# Designing a minibinder for a bacterial HEPN domain protein

The target is a bacterial HEPN domain-containing protein: MNDPQTEFARQWIKKAENDVITARQTLALEDGPTDTPCFHAQQAVEKSLKALLTVNSIVFPYTHDVIALLDMSIDLMAELACFREVCAELSAYGVDVRYPGDFVDPPREDAHSALKVAENITSLIKNKVDRLLANESGGSCKQ

The starting design is a 63-residue minibinder: QKPSEQDVFLLIIQMQMFMDEFEYDLIQNDDDDDEEGEEIMEILKQIHEFLLLIMKKIEEKQQ

Here is the predicted structure of the unmutated complex.
């Protein structure tokens, strides 16, 4: 319970959950922007993957490339393999915020789809991290 | 696992969290014609890469 890498993994998850909340609340505004929810959906997935890598003591590059993080994570959590295509679509949203002149606002239905992907992945990873930490507390026999 | 390896790993993670927060604030800042912020971010990325190199050297010595 006092393991610092455990605390950082929990912090990554909390930040990811906050990104999901932000995306959901912004998208609930019928006339609200669609680019901001998509950005936060991408951020939620990115941070969730970083949490999984952190709790497993795996060093990762500083990157917003969700596919790079996903590919590192599949060996730890095979369930993530089925999200590769949707994560590739999601990756563009993190980049386009930096270049507003080239960015076309996503259709609202695409923003809702991005939010659903972010909710699913964040929940799956949180549950995996919680299970790993529960086992570690109950029987810590690492080599 | 030696304390120095774990210490470097944790520093790398802290650095990533700080860099994420700093970069996000840079994007959201309305008065951000902020070449200084971009320069600071580039320096932080270089420091992070140095920490990765240190981690690699520590892991190699433990082989």
């Amino acid at each position: 319970m006092n393991d610092p890498q455990t605390e950082f993994a929990r912090q990554w998850i909390k930040k990811a959950e906050n990104d999901v909340i932000t995306a959901r609340q912004t998208l609930a505004l019928e006339d609200g922007p669609t680019d901001t929810p998509c950005f936060h959906a991408q951020q939620a997935v990115e941070k969730s993957l970083k949490a999984l890598l952190t709790v497993n003591s795996i060093v990762f590059p500083y990157t917003h490339d969700v596919i790079a993080l996903l590919d590192m994570s599949i060996d730890l959590m095979a369930e993530l393999a089925c999200f590769r295509e949707v994560c590739a679509e999601l990756s563009a949203y993190g980049v386009d915020v930096r270049y507003p002149g080239d960015f076309v606002d996503p259709p609202r239905e695409d923003a809702h789809s991005a939010l659903k992907v972010a909710e699913n992945i964040t929940s799956l990873i949180k549950n995996k991290v919680d299970r790993l930490l529960a086992n570690e507390s109950g029987g810590s026999c690492k080599q | 696992q030696k304390p120095s390896e774990q210490d470097v790993f944790l520093l790398i993670i802290q650095m990533q969290m700080f860099m994420d927060e700093f970069e996000y604030d840079l994007i959201q800042n309305d008065d951000d014609d902020d070449e200084e912020g971009e320069e600071i971010m580039e320096i932080l990325k270089q420091i992070h890469e140095f920490l990765l190199l240190i981690m690699k050297k520590i892991e190699e010595k433990q082989q």

The site on the target combines a helical surface bearing Phe8, Trp12 and Lys15, a charged patch around Glu46, Lys47 and Lys50, and a loop running from Ser57 through Tyr62 to His64. The binder's first helix makes most of the contacts, while its second lies against the loop.

None of these binders has been made or tested, so every structure and outcome is computed. Each trial edits the template, the best design so far, and is compared with it.

## Trial 1: Glu23→Lys

Problem: The binder's Glu23, in the first helix, hydrogen-bonds to target Tyr62 and His64 and rests against His64. What does reversing its charge do?

Solution: It brings a large predicted loss. Lysine keeps only the His64 hydrogen bond. The binder also loses Met19's backbone bond to target Tyr62 and Asp20's salt bridge to target Lys50, suggesting that glutamate helps position its neighbours.

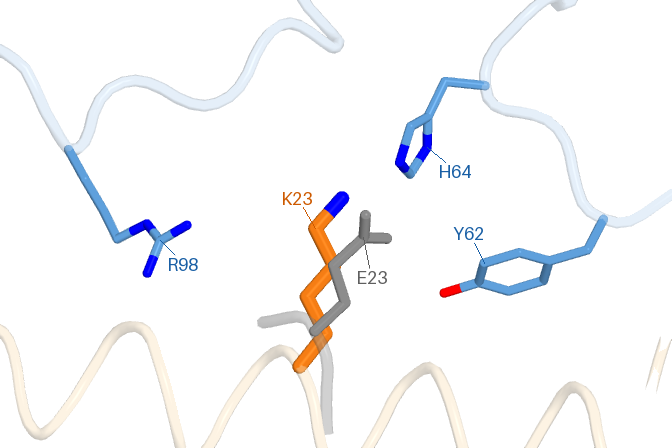
Glu23→Lys near target Tyr62, His64 and Arg98, with the old side chain gray, the new one orange and target residues blue. Only one of the repeated predictions is pictured each time, with dashes for its possible hydrogen bonds; the description keeps to bonds found in a majority of the models.

## Trial 2: Glu23→Asp

Problem: Can a shorter acid take over the binder's bonds from Glu23 to target Tyr62 and His64?

Solution: The result is a predicted loss. Aspartate gives up both partners for a salt bridge with target Arg98. Reach apparently matters as well as charge.

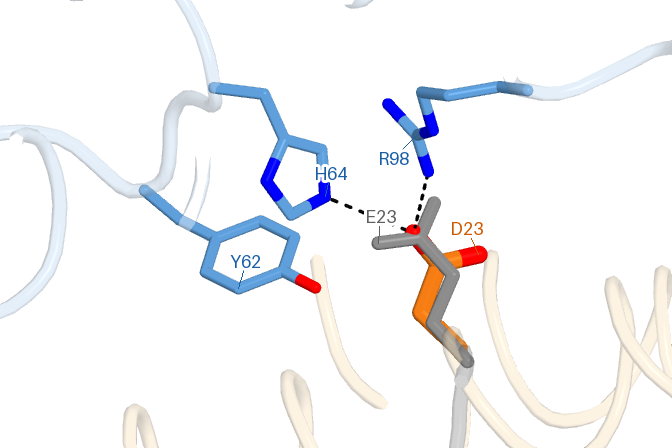
Glu23→Asp with target Tyr62, His64 and Arg98.

## Trial 3: Met19→Tyr

Problem: Binder Met19, in the first helix, lies against target Tyr62 and hydrogen-bonds to it through the backbone. How does an aromatic ring fare here?

Solution: The predicted loss is large. No reliable bound arrangement emerges, so contacts cannot explain it, though the ring may fit less readily than flexible methionine.

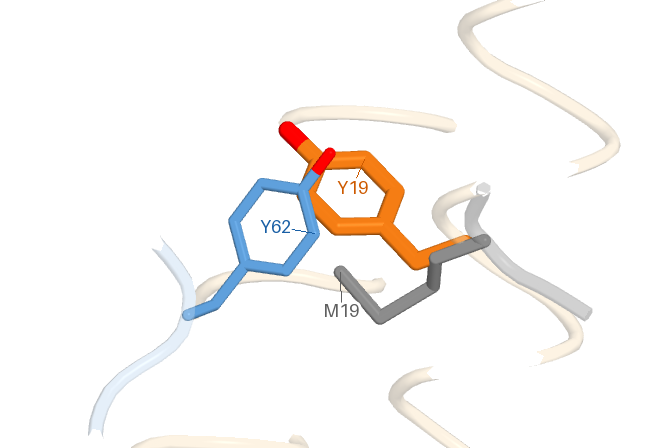
Met19→Tyr beside target Tyr62.

## Trial 4: Met19→Gln

Problem: What if binder Met19, against target Tyr62, becomes a polar residue of similar size?

Solution: Again there is a large predicted loss. Glutamine still touches Tyr62, but the backbone bond disappears, as does binder Lys45's contact with that ring. Both replacements suggest a need for a side chain that is flexible and nonpolar.

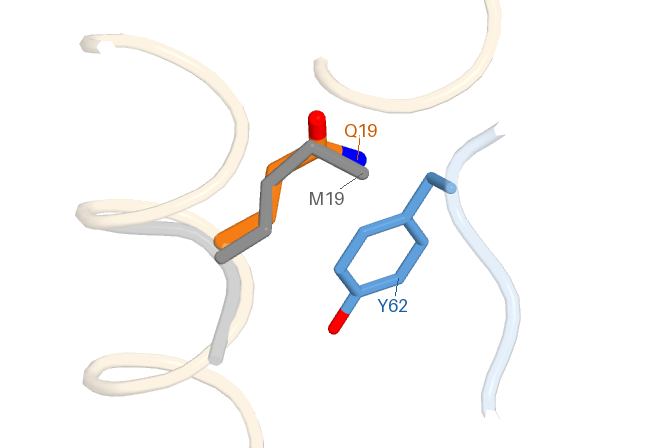
Met19→Gln beside target Tyr62.

## Trial 5: Met17→Leu

Problem: In the first helix, binder Met17 sits against target Phe8, Gln11 and Trp12. What follows from a branched hydrophobic residue?

Solution: A predicted gain follows, and Leu17 enters the template. It keeps those contacts and adds target Lys15. Binder Asp20 trades its bonds to target Lys50 and Tyr62 for salt bridges with Lys15 and Lys47. Leucine may seat the helix more snugly on this aromatic surface.

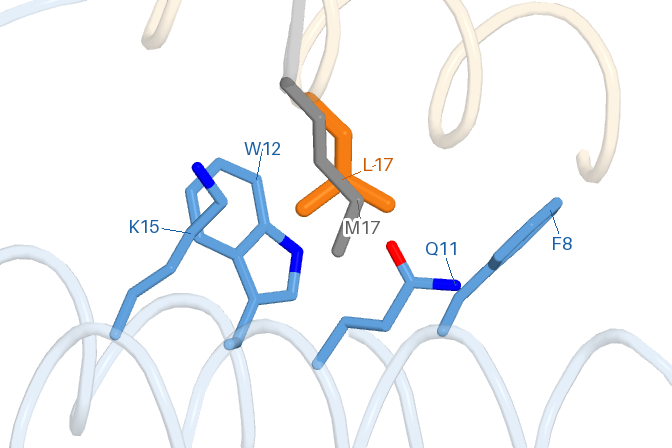
Met17→Leu among target Phe8, Gln11, Trp12 and Lys15.

## Trial 6: Ile27→Arg

Problem: Binder Ile27, late in the first helix, only grazes target Phe39, Val95 and Arg98. Does a long, positive side chain matter here?

Solution: Predicted binding is about the same, and the template keeps isoleucine. Arginine finds no lasting partner, so the position probably contributes little.

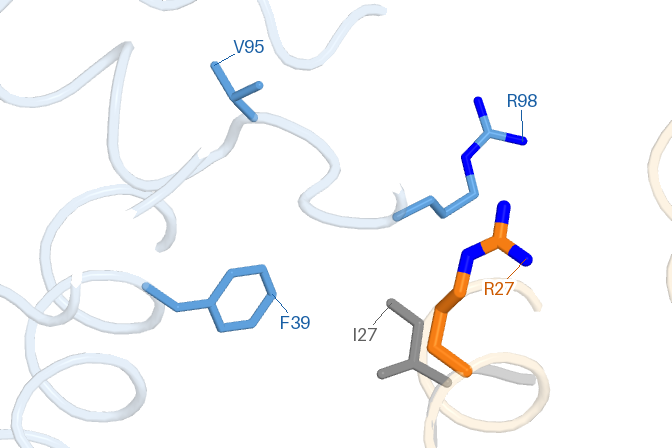
Ile27→Arg near target Phe39, Val95 and Arg98.

## Trial 7: Gln14→Arg

Problem: The binder's Gln14, in the first helix, leans on target Phe8. What happens with arginine?

Solution: There is no clear predicted change, and glutamine stays. Arginine also leans on Phe8, although binder Lys45 leaves target Tyr62. Either side chain can presumably offer the ring its carbon stem.

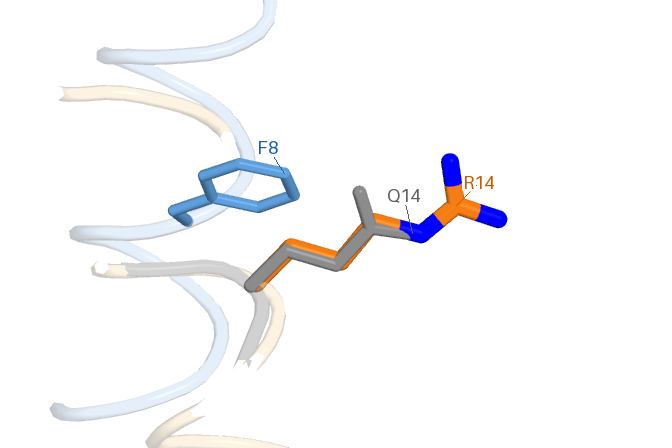
Gln14→Arg against target Phe8.

## Trial 8: Phe9→Leu

Problem: Early in the first helix, binder Phe9 touches target Gln5, Thr54, Ser57, Ile58 and Val59. Can leucine fill the same space?

Solution: This edit gives a large predicted loss. Leucine reaches only Ser57, while binder Ile13 loses target Phe60 and binder Gln16 loses target Trp12. The broad ring seems to anchor this end of the helix.

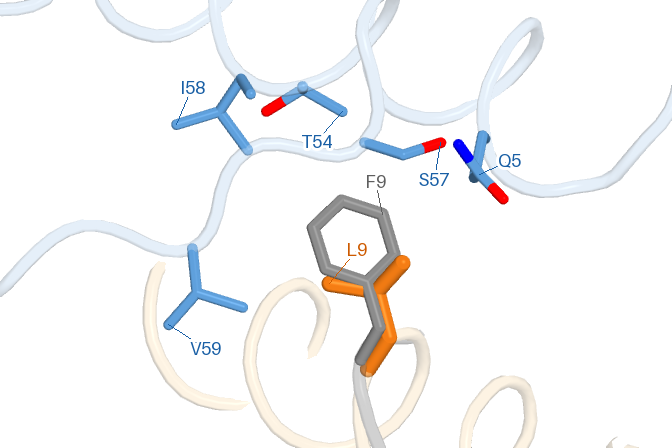
Phe9→Leu with target Gln5, Thr54, Ser57, Ile58 and Val59.

## Trial 9: Glu23→Asp

Problem: With Leu17 in the template, binder Glu23 still bonds to target Tyr62 and His64. How does aspartate do in this setting?

Solution: It is a predicted loss here too. Aspartate hardly reaches either residue, binder Met19 loses its backbone bond to Tyr62, and binder Tyr24 leaves target Phe39. The acid again appears too short.

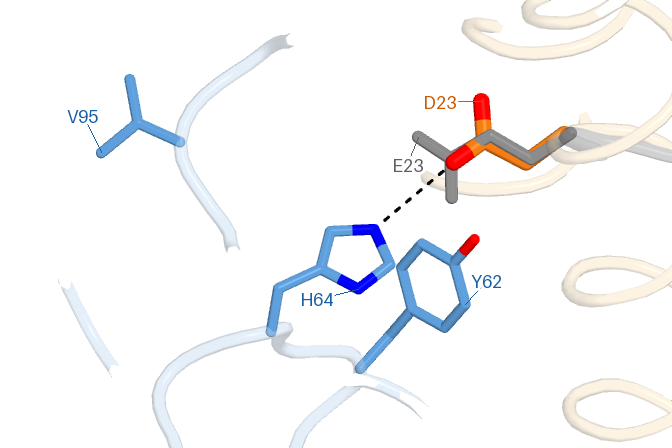
Glu23→Asp near target Tyr62, His64 and Val95.

## Trial 10: Gln16→Trp

Problem: Midway along the first helix, binder Gln16 nestles among target Trp12, Phe60 and Tyr62 and hydrogen-bonds to Phe60's backbone. Would another aromatic suit this cluster?

Solution: Tryptophan produces a large predicted loss, with no dependable placement of the binder. Crowding and loss of the amide's bond are plausible causes, but there are no contacts to check.

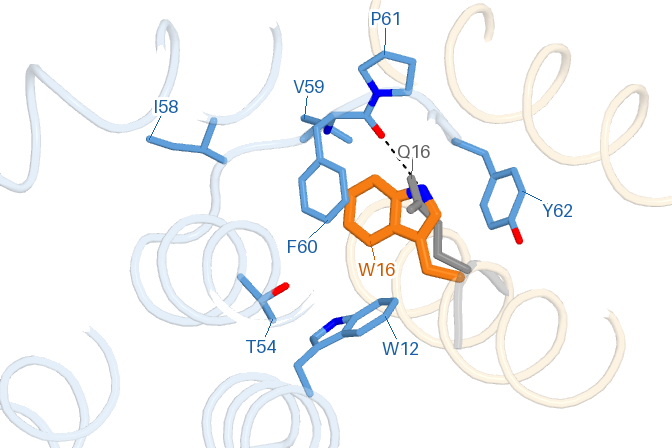
Gln16→Trp with target Trp12, Thr54 and the stretch from Ile58 to Tyr62.

## Trial 11: Ile13→Lys

Problem: Binder Ile13, in the first helix, fits against target Phe8, Thr54 and Phe60. What does lysine do there?

Solution: The design takes a predicted loss. Lysine keeps Phe8 and Thr54 and bonds to target Ile58's backbone, but misses Phe60. Binder Phe9 loses target Thr54, and binder Gln16 loses its packing on target Trp12 and Tyr62. The new bond apparently cannot replace hydrophobic filling.

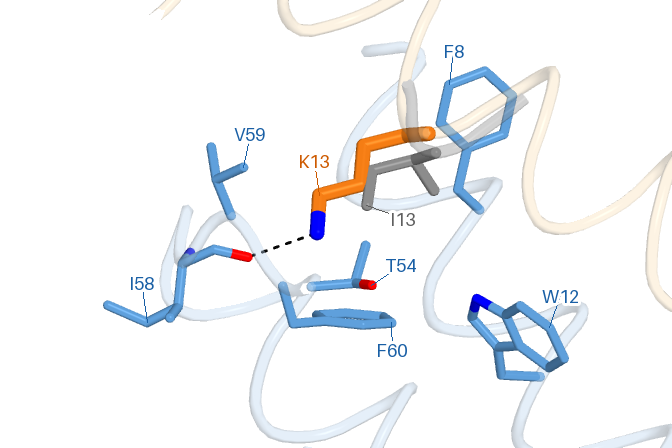
Ile13→Lys with target Phe8, Trp12, Thr54, Ile58, Val59 and Phe60.

## Trial 12: Asp20→Trp

Problem: Binder Asp20, in the first helix, touches target Trp12 and forms salt bridges with Lys15 and Lys47, close to the like-charged Glu46. What if it becomes large and neutral?

Solution: A large predicted loss results. Tryptophan hydrogen-bonds to target Gln43 and lies against Gln43 and Lys47, while binder Leu17 loses target Gln11. The missing salt bridges probably outweigh the new contacts.

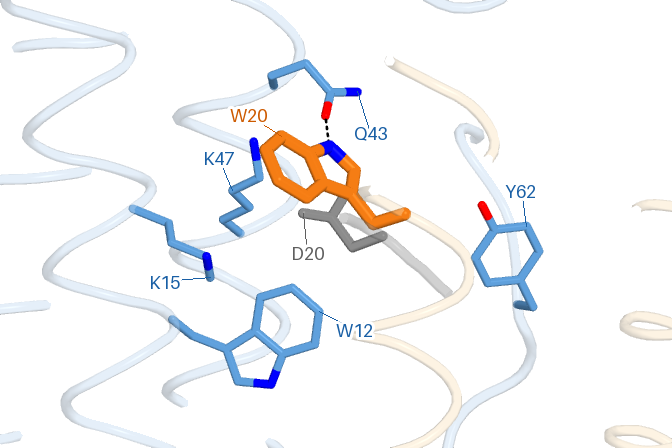
Asp20→Trp with target Trp12, Lys15, Gln43, Lys47 and Tyr62.

## Trial 13: Asp20→Arg

Problem: Binder Asp20 pairs with target Lys15 and Lys47 but sits near Glu46. How does a positive charge fare amid these mixed charges?

Solution: It suffers a large predicted loss. Arginine pairs with target Glu46, bonds to Gln43 and touches Trp12, Lys47 and His64, but brings its charge near Lys47 and Lys50. Binder Tyr24 also leaves target Phe39. Both replacements suggest that this lysine-rich patch prefers a small acid.

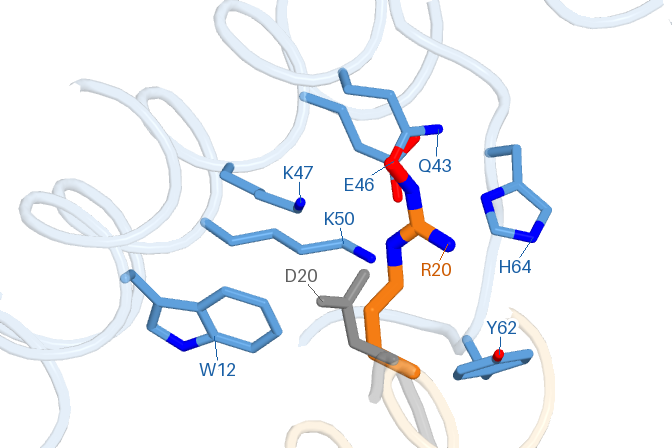
Asp20→Arg with target Trp12, Gln43, Glu46, Lys47, Lys50, Tyr62 and His64.

## Trial 14: Met55→His

Problem: In the second helix, binder Met55 rests on target Val59. What is the effect of histidine?

Solution: The effect is a predicted gain, and His55 joins Leu17 in the template. Histidine also rests on Val59, and binder Glu23 now packs against target Tyr62. A small shift in seating may help, but the contacts do not clearly explain the gain.

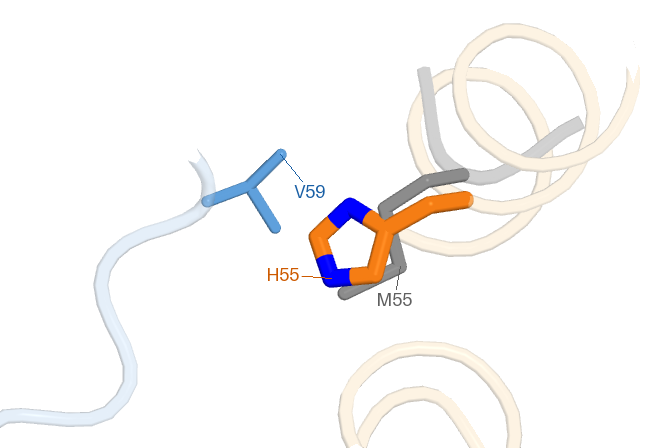
Met55→His against target Val59.

## Trial 15: Met41→Gly

Problem: Binder Met41 reaches from the second helix to target Tyr62. What happens without its side chain?

Solution: Removing it causes a predicted loss. Glycine makes no lasting contact, and binder Glu23, Tyr24 and Ile27 lose their packing on target Tyr62, Phe39 and Val95, respectively. Glycine probably leaves a gap and may loosen the helix.

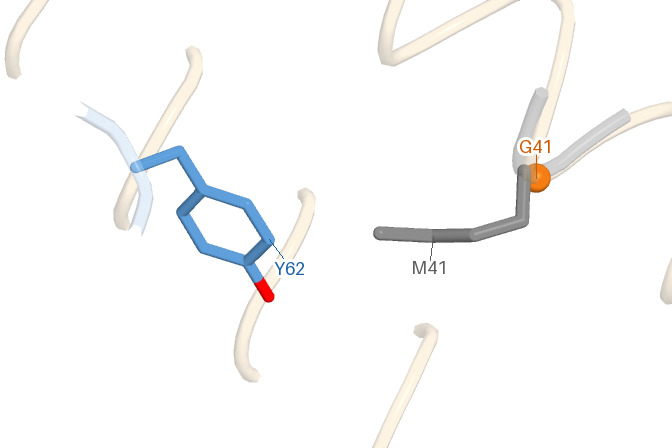
Met41→Gly near target Tyr62.

## Trial 16: Glu21→Asp

Problem: The binder's Glu21, in the first helix, lies along target Lys15 and forms a salt bridge with it. Does length matter for this acid?

Solution: The prediction is essentially unchanged, and the template retains glutamate. Aspartate loses the packing but keeps the salt bridge, perhaps because flexible lysine can meet either acid.

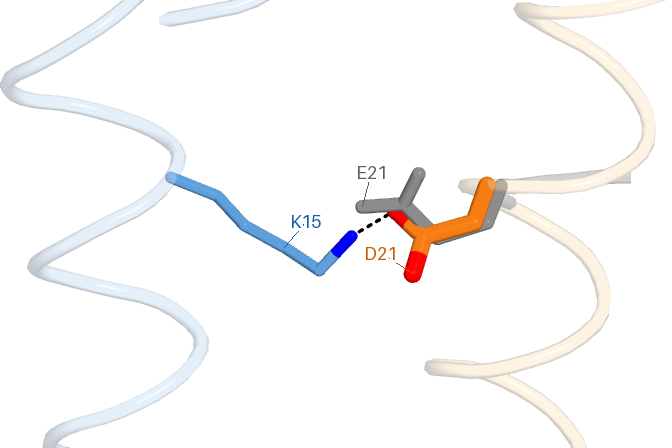
Glu21→Asp beside target Lys15.

## Trial 17: Ile13→Thr

Problem: Binder Ile13 contacts target Phe8, Thr54 and Phe60. Can smaller, similarly branched threonine stand in?

Solution: The swap yields a predicted loss. Threonine touches only Phe8. Like lysine, it misses Phe60, which points to a need for nonpolar bulk.

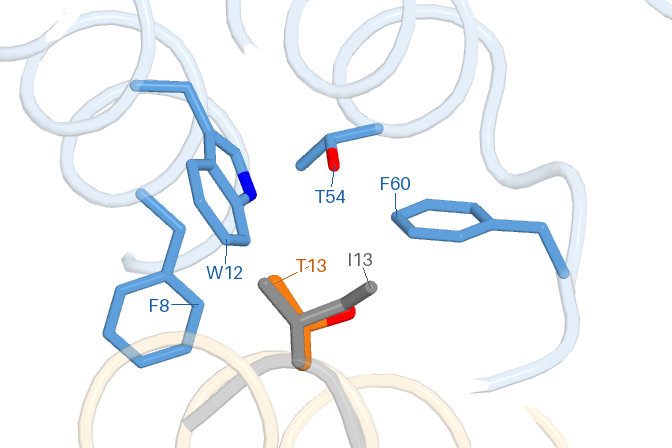
Ile13→Thr with target Phe8, Trp12, Thr54 and Phe60.

## Trial 18: Glu23→Pro

Problem: Binder Glu23 now both bonds to and packs against target Tyr62 and His64, near the like-charged Asp96. What does proline do?

Solution: Proline leads to a large predicted loss and holds no steady contact. Binder Met19's backbone bond to target Tyr62 goes, as does binder Tyr24's contact with target Phe39. As with lysine and aspartate, glutamate's paired bonds are missing, and proline may also distort the helix.

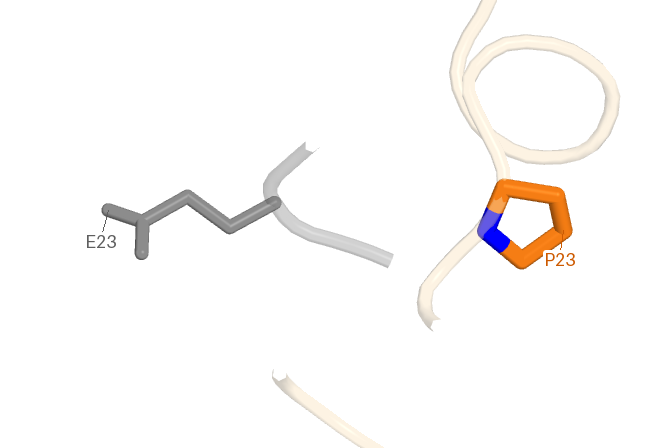
Glu23→Pro, with the old binder laid onto the new pose and no target residue close enough to draw.

## The final design

The best design carries Met17→Leu + Met55→His, with a large predicted gain over the start and a confidently modelled interface.

Its sequence is: QKPSEQDVFLLIIQMQLFMDEFEYDLIQNDDDDDEEGEEIMEILKQIHEFLLLIHKKIEEKQQ

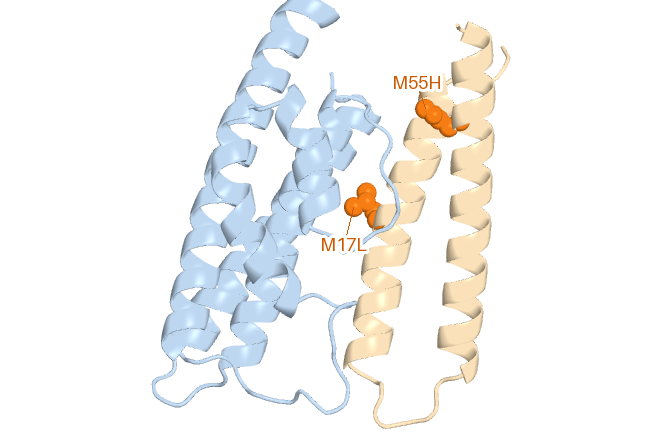
The final complex, with the target pale blue, the binder pale orange and the changed side chains as orange spheres.

## What the target wants

The predictions favor a binder whose first helix presents a broad aromatic ring at position 9 and nonpolar bulk at 13 and 17, covering the target around Phe8, Trp12, Thr54 and Phe60. Leucine is preferred to methionine at 17.

Around target Tyr62 and His64, they favor the binder's slender Gln16, flexible nonpolar Met19 and long acidic Glu23, supported by Met41 from the second helix. Binder Asp20 supplies a small acid for target Lys15 and Lys47, and histidine is preferred to methionine at 55, beside target Val59. Binder positions 14, 21 and 27 tolerate the replacements tried.

The predictions argue against shrinking the binder's side chains at 9, 13, 23 or 41, putting bulky rings at 16, 19 or 20, adding positive charge at 13, 20 or 23, making 19 polar, or placing proline at 23.